# Designing a minibinder for a MerR regulator

The target is a DNA-binding transcriptional MerR regulator from Actinomycetes.

Target sequence: MRIGEVADRTGVANRMLRYYEEQELLTPGRHRNGYRDYTESDVRRVETIRDLSASGVPTRFIKIVLDRQADAGAWTSKCDAILADMVRCQIAELDSKISCLTTSREALRSFLDEATLERTVRASAG

Starting binder: SNESSKRVIKLLLSSAAYLLEKARSTFEKIISGGSSDKEDVKEFKELIDDALTLAELAAEVEAKAQ

The two are predicted to dock like this:
Amino acid sequence: MRIGEVADRTGVANRMLRYYEEQELLTPGRHRNGYRDYTESDVRRVETIRDLSASGVPTRFIKIVLDRQADAGAWTSKCDAILADMVRCQIAELDSKISCLTTSREALRSFLDEATLERTVRASAG
Amino acid sequence: SNESSKRVIKLLLSSAAYLLEKARSTFEKIISGGSSDKEDVKEFKELIDDALTLAELAAEVEAKAQ
């Protein structure tokens, strides 16, 4: 489909669709005569970019989310498949995010550089 | 919509979890001495920073959703 149809279906202006391409968020195919040829997959990708952007997610992180979807998928799909228990899964993802980031940061600081414990001891010694 | 916000939160948290798994893998490379140059340490730090940012963005979306 052409850029105008994508714009109509997604509510994203043509100039924004070109901007997404320029930022390498979107890579539509080309016909032999040179015009862009968007697929249904491209439309879904535009909708994802639109939703992330409207939520205030910076372009750099939109790209990270999109690149991850292309590479791994399976973990996201497994999480989606078990979200029939959705209340638990959504709350657990937030709690897991906090716990995982905290644990990983502390473990990595312990191995790579100055431990967080030195800062805690400084606070106690003050 | 609420459905849009829930989808965004899930994408952000899933991506954060994925980056943390990659960071753990990069860290294991560094401590095993297989690739101990500054590029691996830089990649590790960037993965952690990006994962934390994604988690913060998800929390902000959740706070703004009803």

All structures and binding effects here are computed, and only experiments could confirm them.

## Binder helix 2 and the contact with target Asp51

Q: Binder Phe44, in helix 2, has no stable contact with the target. What does F44W do?

A: The design ranks level with its parent, the best design so far, which stays. Trp44 also makes no stable contact, so the larger ring apparently adds nothing.

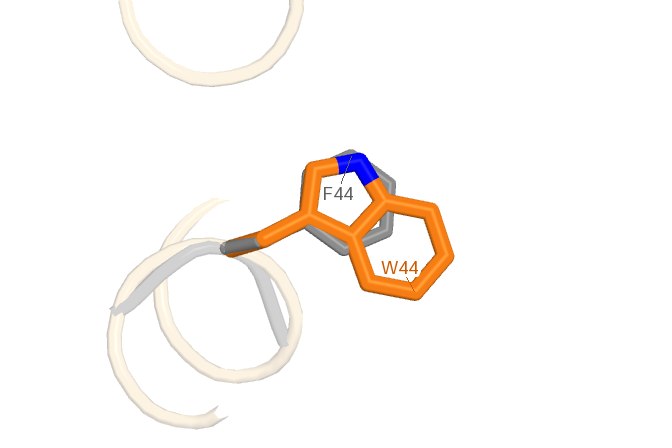
F44W, with the old side chain gray and the new one orange; target residues, blue in close-ups, are too distant to appear. Dashes in these pictures mark polar contacts in a single prediction; the text counts only contacts that most of the models share.

Q: Binder Arg7, in helix 1, hydrogen-bonds to target Thr48 and forms a salt bridge with Asp51, while binder Phe44 and Ala59 lack stable contacts. What about R7E + F44Y + A59S?

A: Predicted binding is essentially unchanged, and the parent stays. The binder shifts, and none of the new residues holds a contact. The salt bridge seems dispensable at this stage.

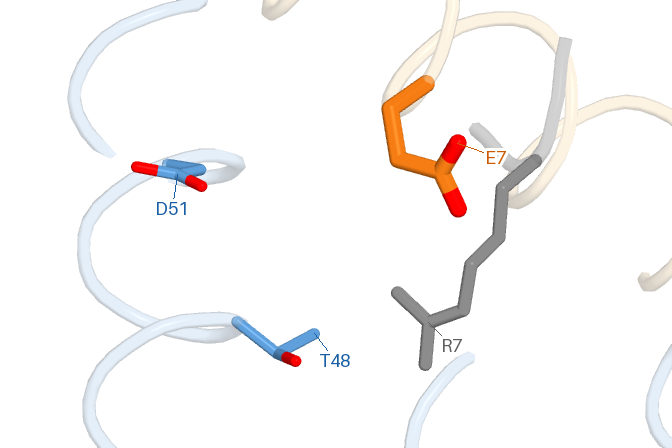
R7E with target Thr48 and Asp51.

Q: In binder helix 2, Ile48 has no lasting contact and Leu57 rests on target Pro58 and Phe61. How does I48V + L57M fare?

A: It ties with the parent and is set aside. The pose moves, Val48 grazes target Leu94, and Met57 keeps leucine's partners, suggesting that either hydrophobic chain can cover them.

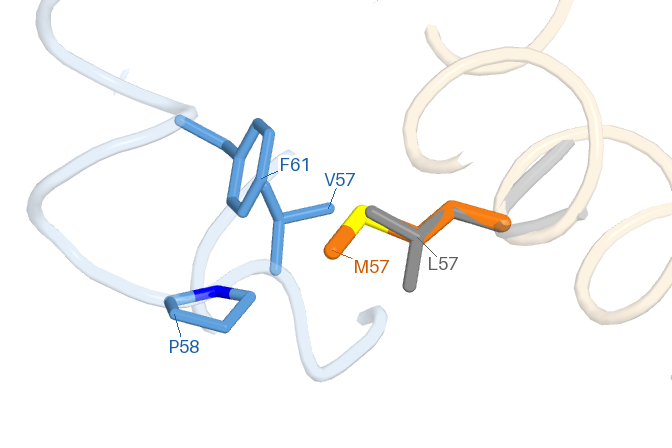
L57M with target Val57, Pro58 and Phe61.

## Around target Leu52 and Phe61

Q: Binder Leu19 lies against target Ile64. Binder Asp50 pairs with target Arg60 and touches Phe61 and Ile64, while binder Glu62 has no stable partner. What follows from L19N + D50L + E62N?

A: The design ranks lower and is dropped. It has no reliable pose. Losing both a salt bridge and a hydrophobic side chain is a plausible cause.

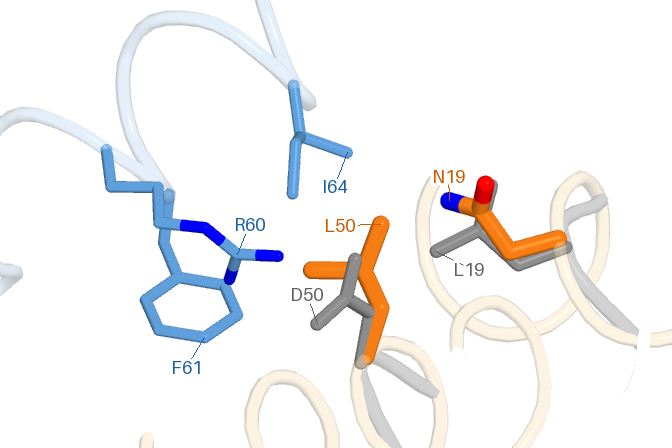
D50L + L19N with target Arg60, Phe61 and Ile64.

Q: Binder Val8 sits against target Asp51 and Leu52, and binder Leu12 against target Leu52 and Val57. What does V8M + L12I do?

A: Predicted binding is weaker, so the parent stays. The binder cannot be placed with confidence. Both mutations remain hydrophobic, which suggests that shape matters here too.

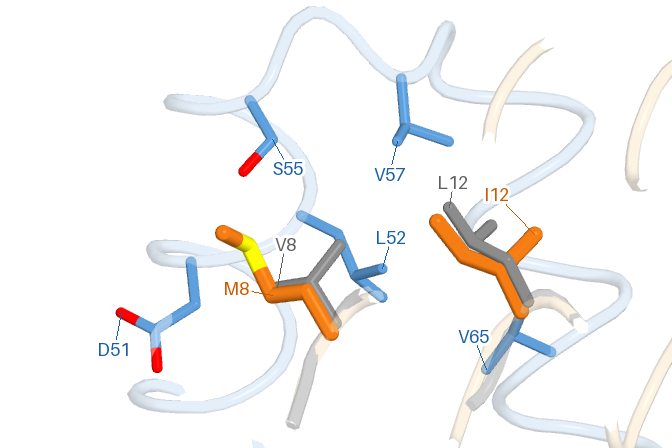
V8M + L12I with target Asp51, Leu52, Ser55, Val57 and Val65.

Q: Binder Phe44 and Ala51 lack stable contacts, and Leu57 covers target Pro58 and Phe61. What about F44N + A51R + L57I?

A: This design is inferior by the score and is discarded. Its pose is uncertain, so contacts offer no explanation. Replacing nonpolar residues with polar ones might disturb the binder's own fold.

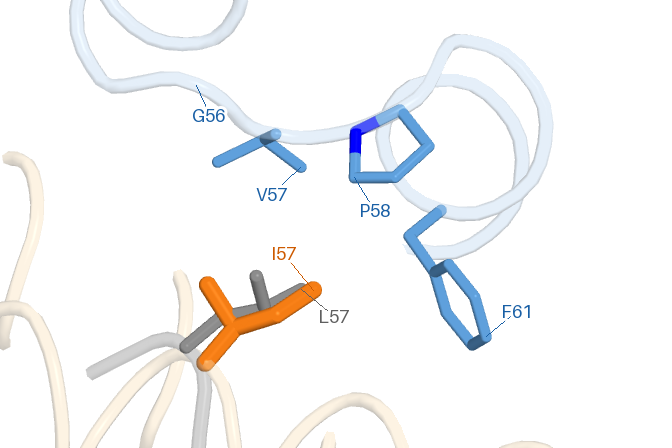
L57I with target Gly56, Val57, Pro58 and Phe61.

## Target Val65, Trp75 and Ile91

Q: Binder Ser15, in helix 1, touches target Val65, while binder Lys10 and Ile48 have no firm partners. How does K10S + S15T + I48L fare?

A: The modelled interface improves, and this becomes the parent. In a shifted pose, Thr15 meets target Ile64, Val65 and Arg68, and binder Ala17 reaches target Trp75. Ser10 and Leu48 only brush target Thr76 and Leu94, respectively. Threonine's extra methyl may fill space, though no mutation can be credited alone.

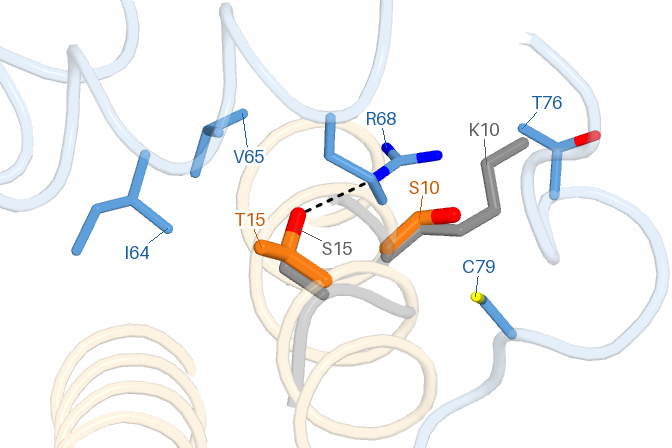
S15T + K10S with target Ile64, Val65, Arg68, Thr76 and Cys79.

Q: Binder Leu52, in helix 2, packs against target Ile91. What does L52E do?

A: It ranks higher and is carried forward. Glu52 makes only slight contact with Ile91, so packing does not explain the gain. Perhaps this position is exposed enough to suit a charged side chain.

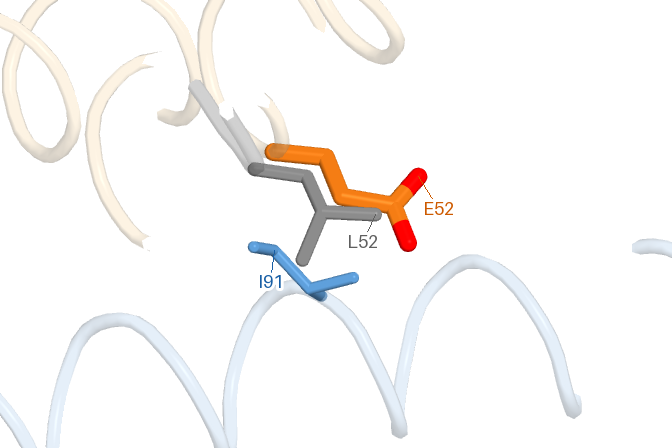
L52E with target Ile91.

Q: Binder Arg7 pairs with target Asp51, binder Ser14 touches target Thr76, and binder Thr53 meets target Phe61. What about R7A + S14V + T53K?

A: The modelled interface deteriorates, and the parent stays. The salt bridge disappears, Val14 meets target Trp75, and Lys53 remains on Phe61. As the pose shifts, binder Asp50 gains target Ile64, but binder Leu13 and Ala16 leave target Leu83, Ala84 and Val87. That lost hydrophobic packing may be the cost.

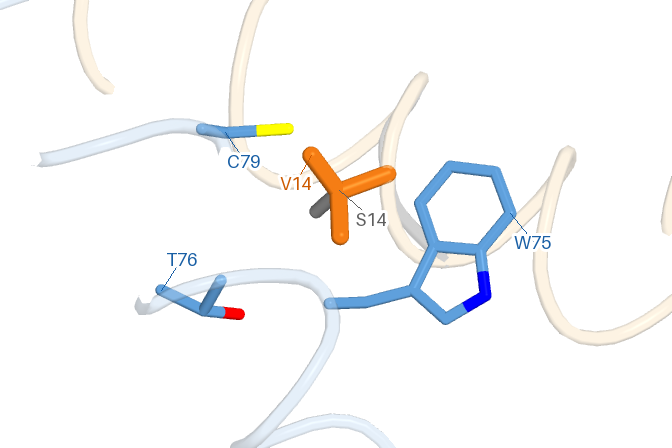
S14V with target Trp75, Thr76 and Cys79.

Q: Binder Leu12 rests on target Leu52 and Val57. Binder Glu52 grazes target Ile91, and binder Ala55 grazes Val87 and Ile91. What follows from L12I + E52F + A55V?

A: Predicted binding is much weaker, and the design is dropped. Ile12 hardly reaches its partners, while Phe52 and Val55 hold none. The binder moves, bringing its Leu19 onto target Ile64 but losing packing on target Ala84, Val87 and Ile91. Isoleucine and valine branch near the backbone, which may fit poorly here.

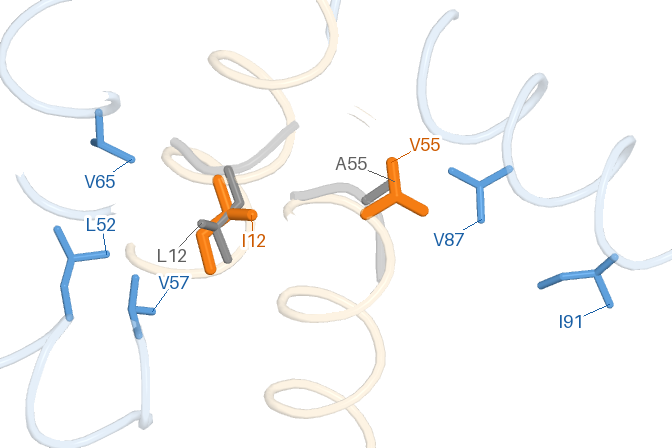
L12I + A55V with target Leu52, Val57, Val65, Val87 and Ile91.

## Binder helix 1 and its helix 2 neighbors

Q: Binder Val8 contacts target Asp51, Leu52 and Ser55, and binder Leu54 lies on target Phe61. How does V8E + L54M fare?

A: It ranks far lower, leaving the parent in place. Glu8 hydrogen-bonds to Ser55 but puts a negative charge beside Asp51. Met54 adds target Ile64 and Val65, while binder Tyr18 loses target Asp71. Charge repulsion probably outweighs the added packing.

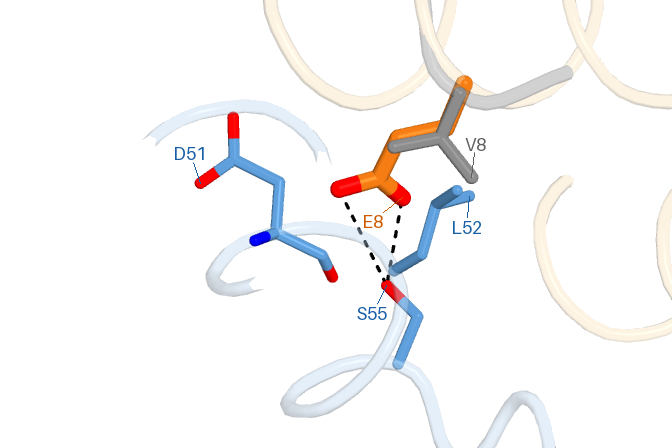
V8E with target Asp51, Leu52 and Ser55.

Q: Binder Leu12 covers target Leu52 and Val57, while binder Asp50 pairs with target Arg60 and touches Phe61. What about L12N + D50E?

A: The design is far inferior by the score and is discarded. No dependable pose emerges. A polar amide likely suits that hydrophobic patch poorly, and the longer acid may also misalign the salt bridge.

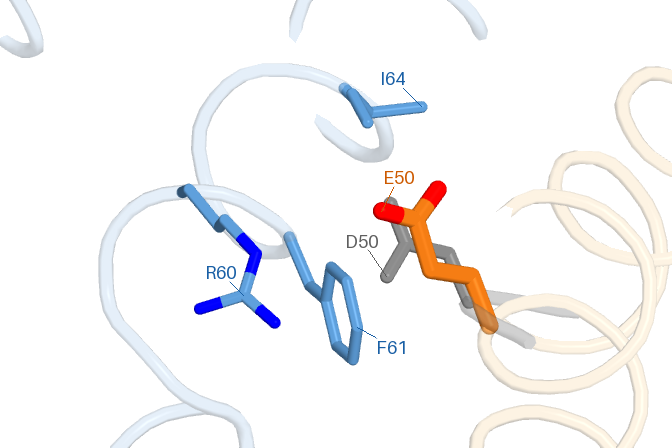
D50E with target Arg60, Phe61 and Ile64.

Q: Binder Leu11 skims target Thr48, Val65 and Gln69, and binder Ala55 skims target Val87 and Ile91. What does L11M + A55Y do?

A: Predicted binding is stronger, making this the new parent. Met11 packs against target Thr48, Leu52 and Val65, and Tyr55 spreads over target Ala84, Val87, Arg88 and Ile91. Binder Tyr18 gains a hydrogen bond to target Asp71, although binder Leu12 loses target Leu52. Both longer side chains seem to fill gaps, but their contributions cannot be separated.

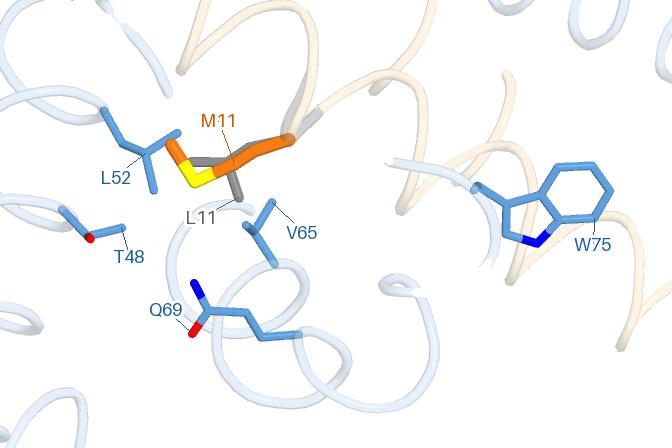
L11M with target Thr48, Leu52, Val65, Gln69 and Trp75.

Q: Binder Leu12 now touches target Val57, and binder Leu57 covers target Pro58 and Phe61. What follows from L12F + L57M?

A: The modelled interface deteriorates sharply, so the parent stays. Met57 keeps the same partners, and Phe12 adds target Leu52 and Val65. However, binder Val8 loses target Asp51 and Ser55, and binder Met11 loses target Leu52. Since L57M was tolerated in an earlier design, crowding by Phe12 is the likelier cause.

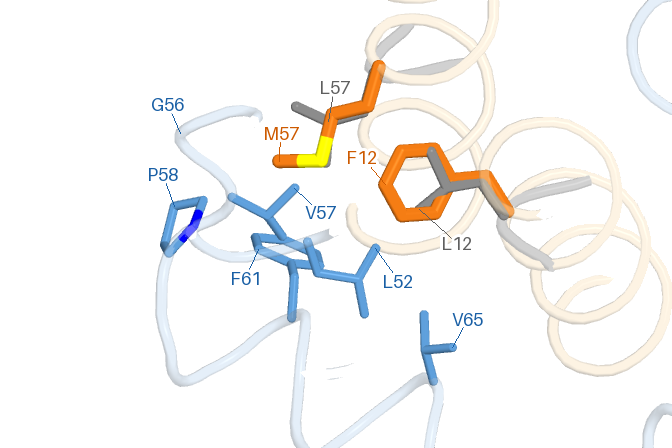
L57M + L12F with target Leu52, Val57, Pro58, Phe61 and Val65.

Q: Binder Tyr18 lies against target Arg68, Asp71 and Ala72, hydrogen-bonding to Asp71. Binder Glu21 brushes target Trp75, and binder Leu54 meets target Phe61. What about Y18R + E21D + L54F?

A: It ranks far below the parent and is dropped. Arg18 touches Arg68 and Trp75 but loses Asp71 and Ala72. Asp21 still brushes Trp75, and Phe54 adds target Ile64 and Val65. Losing the tyrosine's ring and hydrogen bond may matter most, though extra bulk at binder position 54 could contribute.

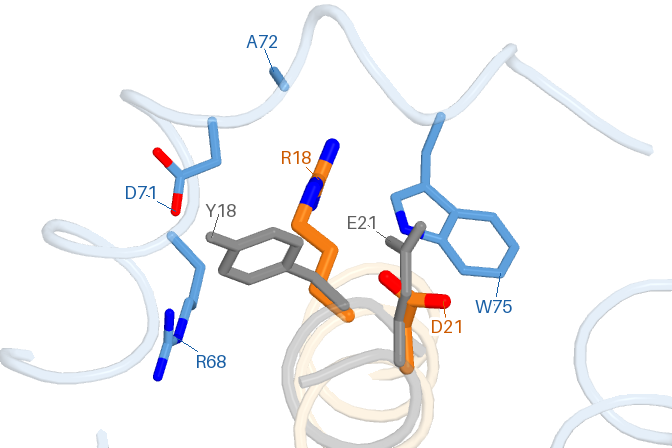
Y18R + E21D with target Arg68, Asp71, Ala72 and Trp75.

Q: Binder Val8 meets target Asp51, Leu52 and Ser55. Binder Tyr18 lies by target Arg68, Asp71 and Ala72, and binder Tyr55 spans target Ala84 to Ile91. How does V8W + Y18H + Y55N fare?

A: Predicted binding is far weaker, and the parent stays. The pose is unreliable. Tryptophan may be too large for its site, while the smaller replacements probably cover less surface than the tyrosines.

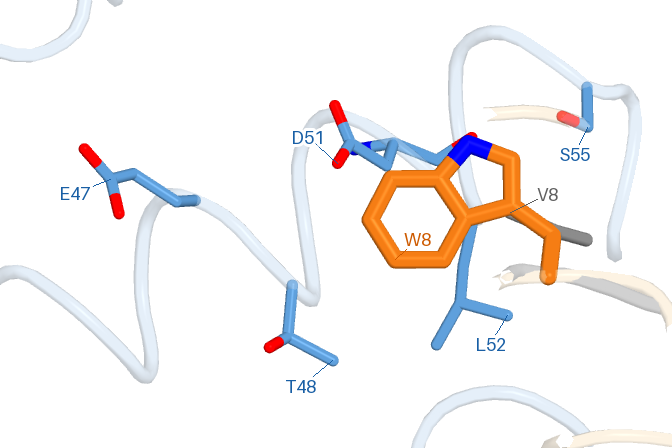
V8W with target Glu47, Thr48, Asp51, Leu52 and Ser55.

## The whole interface

The best design carries K10S + L11M + S15T + I48L + L52E + A55Y. It ranks far above the starting binder, and its interface is predicted with confidence.

Final binder: SNESSKRVISMLLSTAAYLLEKARSTFEKIISGGSSDKEDVKEFKELLDDAETLYELAAEVEAKAQ

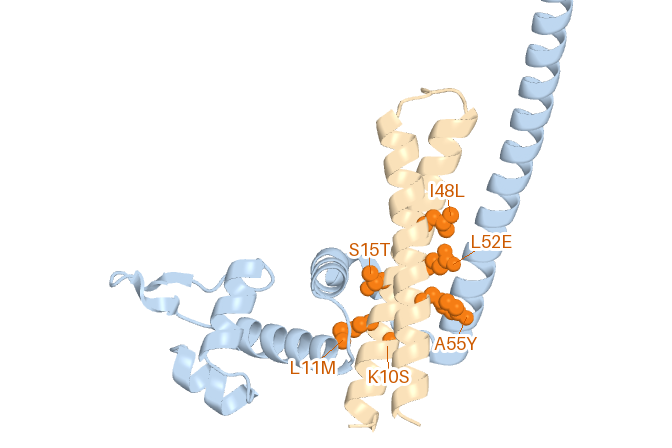
The final complex, with the target pale blue, the binder pale orange and the mutated side chains as orange spheres.

The predictions favor closely fitted hydrophobic packing, though most mutations came in groups, so individual preferences remain inferences. Binder helix 1 suits compact Val8, flexible Met11 and Leu12 against the target patch around Leu52, Val57 and Val65. Small Thr15 sits beside target Ile64, and Tyr18 supplies a ring and a hydrogen bond at target Asp71.

In binder helix 2, Leu54 and Leu57 cover target Phe61, Asp50 pairs with target Arg60, and glutamate is preferred to leucine at position 52. Broad Tyr55 joins helix 1's Leu13, Ala16 and Leu20 along the target helix bearing Ala84, Val87 and Ile91. Farther along, binder Leu48, Phe44, Phe27 and Ile31 cover target Leu94, Ile98 and Leu101.

The predictions argue against an acid or a larger side chain at binder position 8, against replacing Leu12, Asp50 or either interface tyrosine, and against adding bulk that gains contacts while displacing neighboring ones.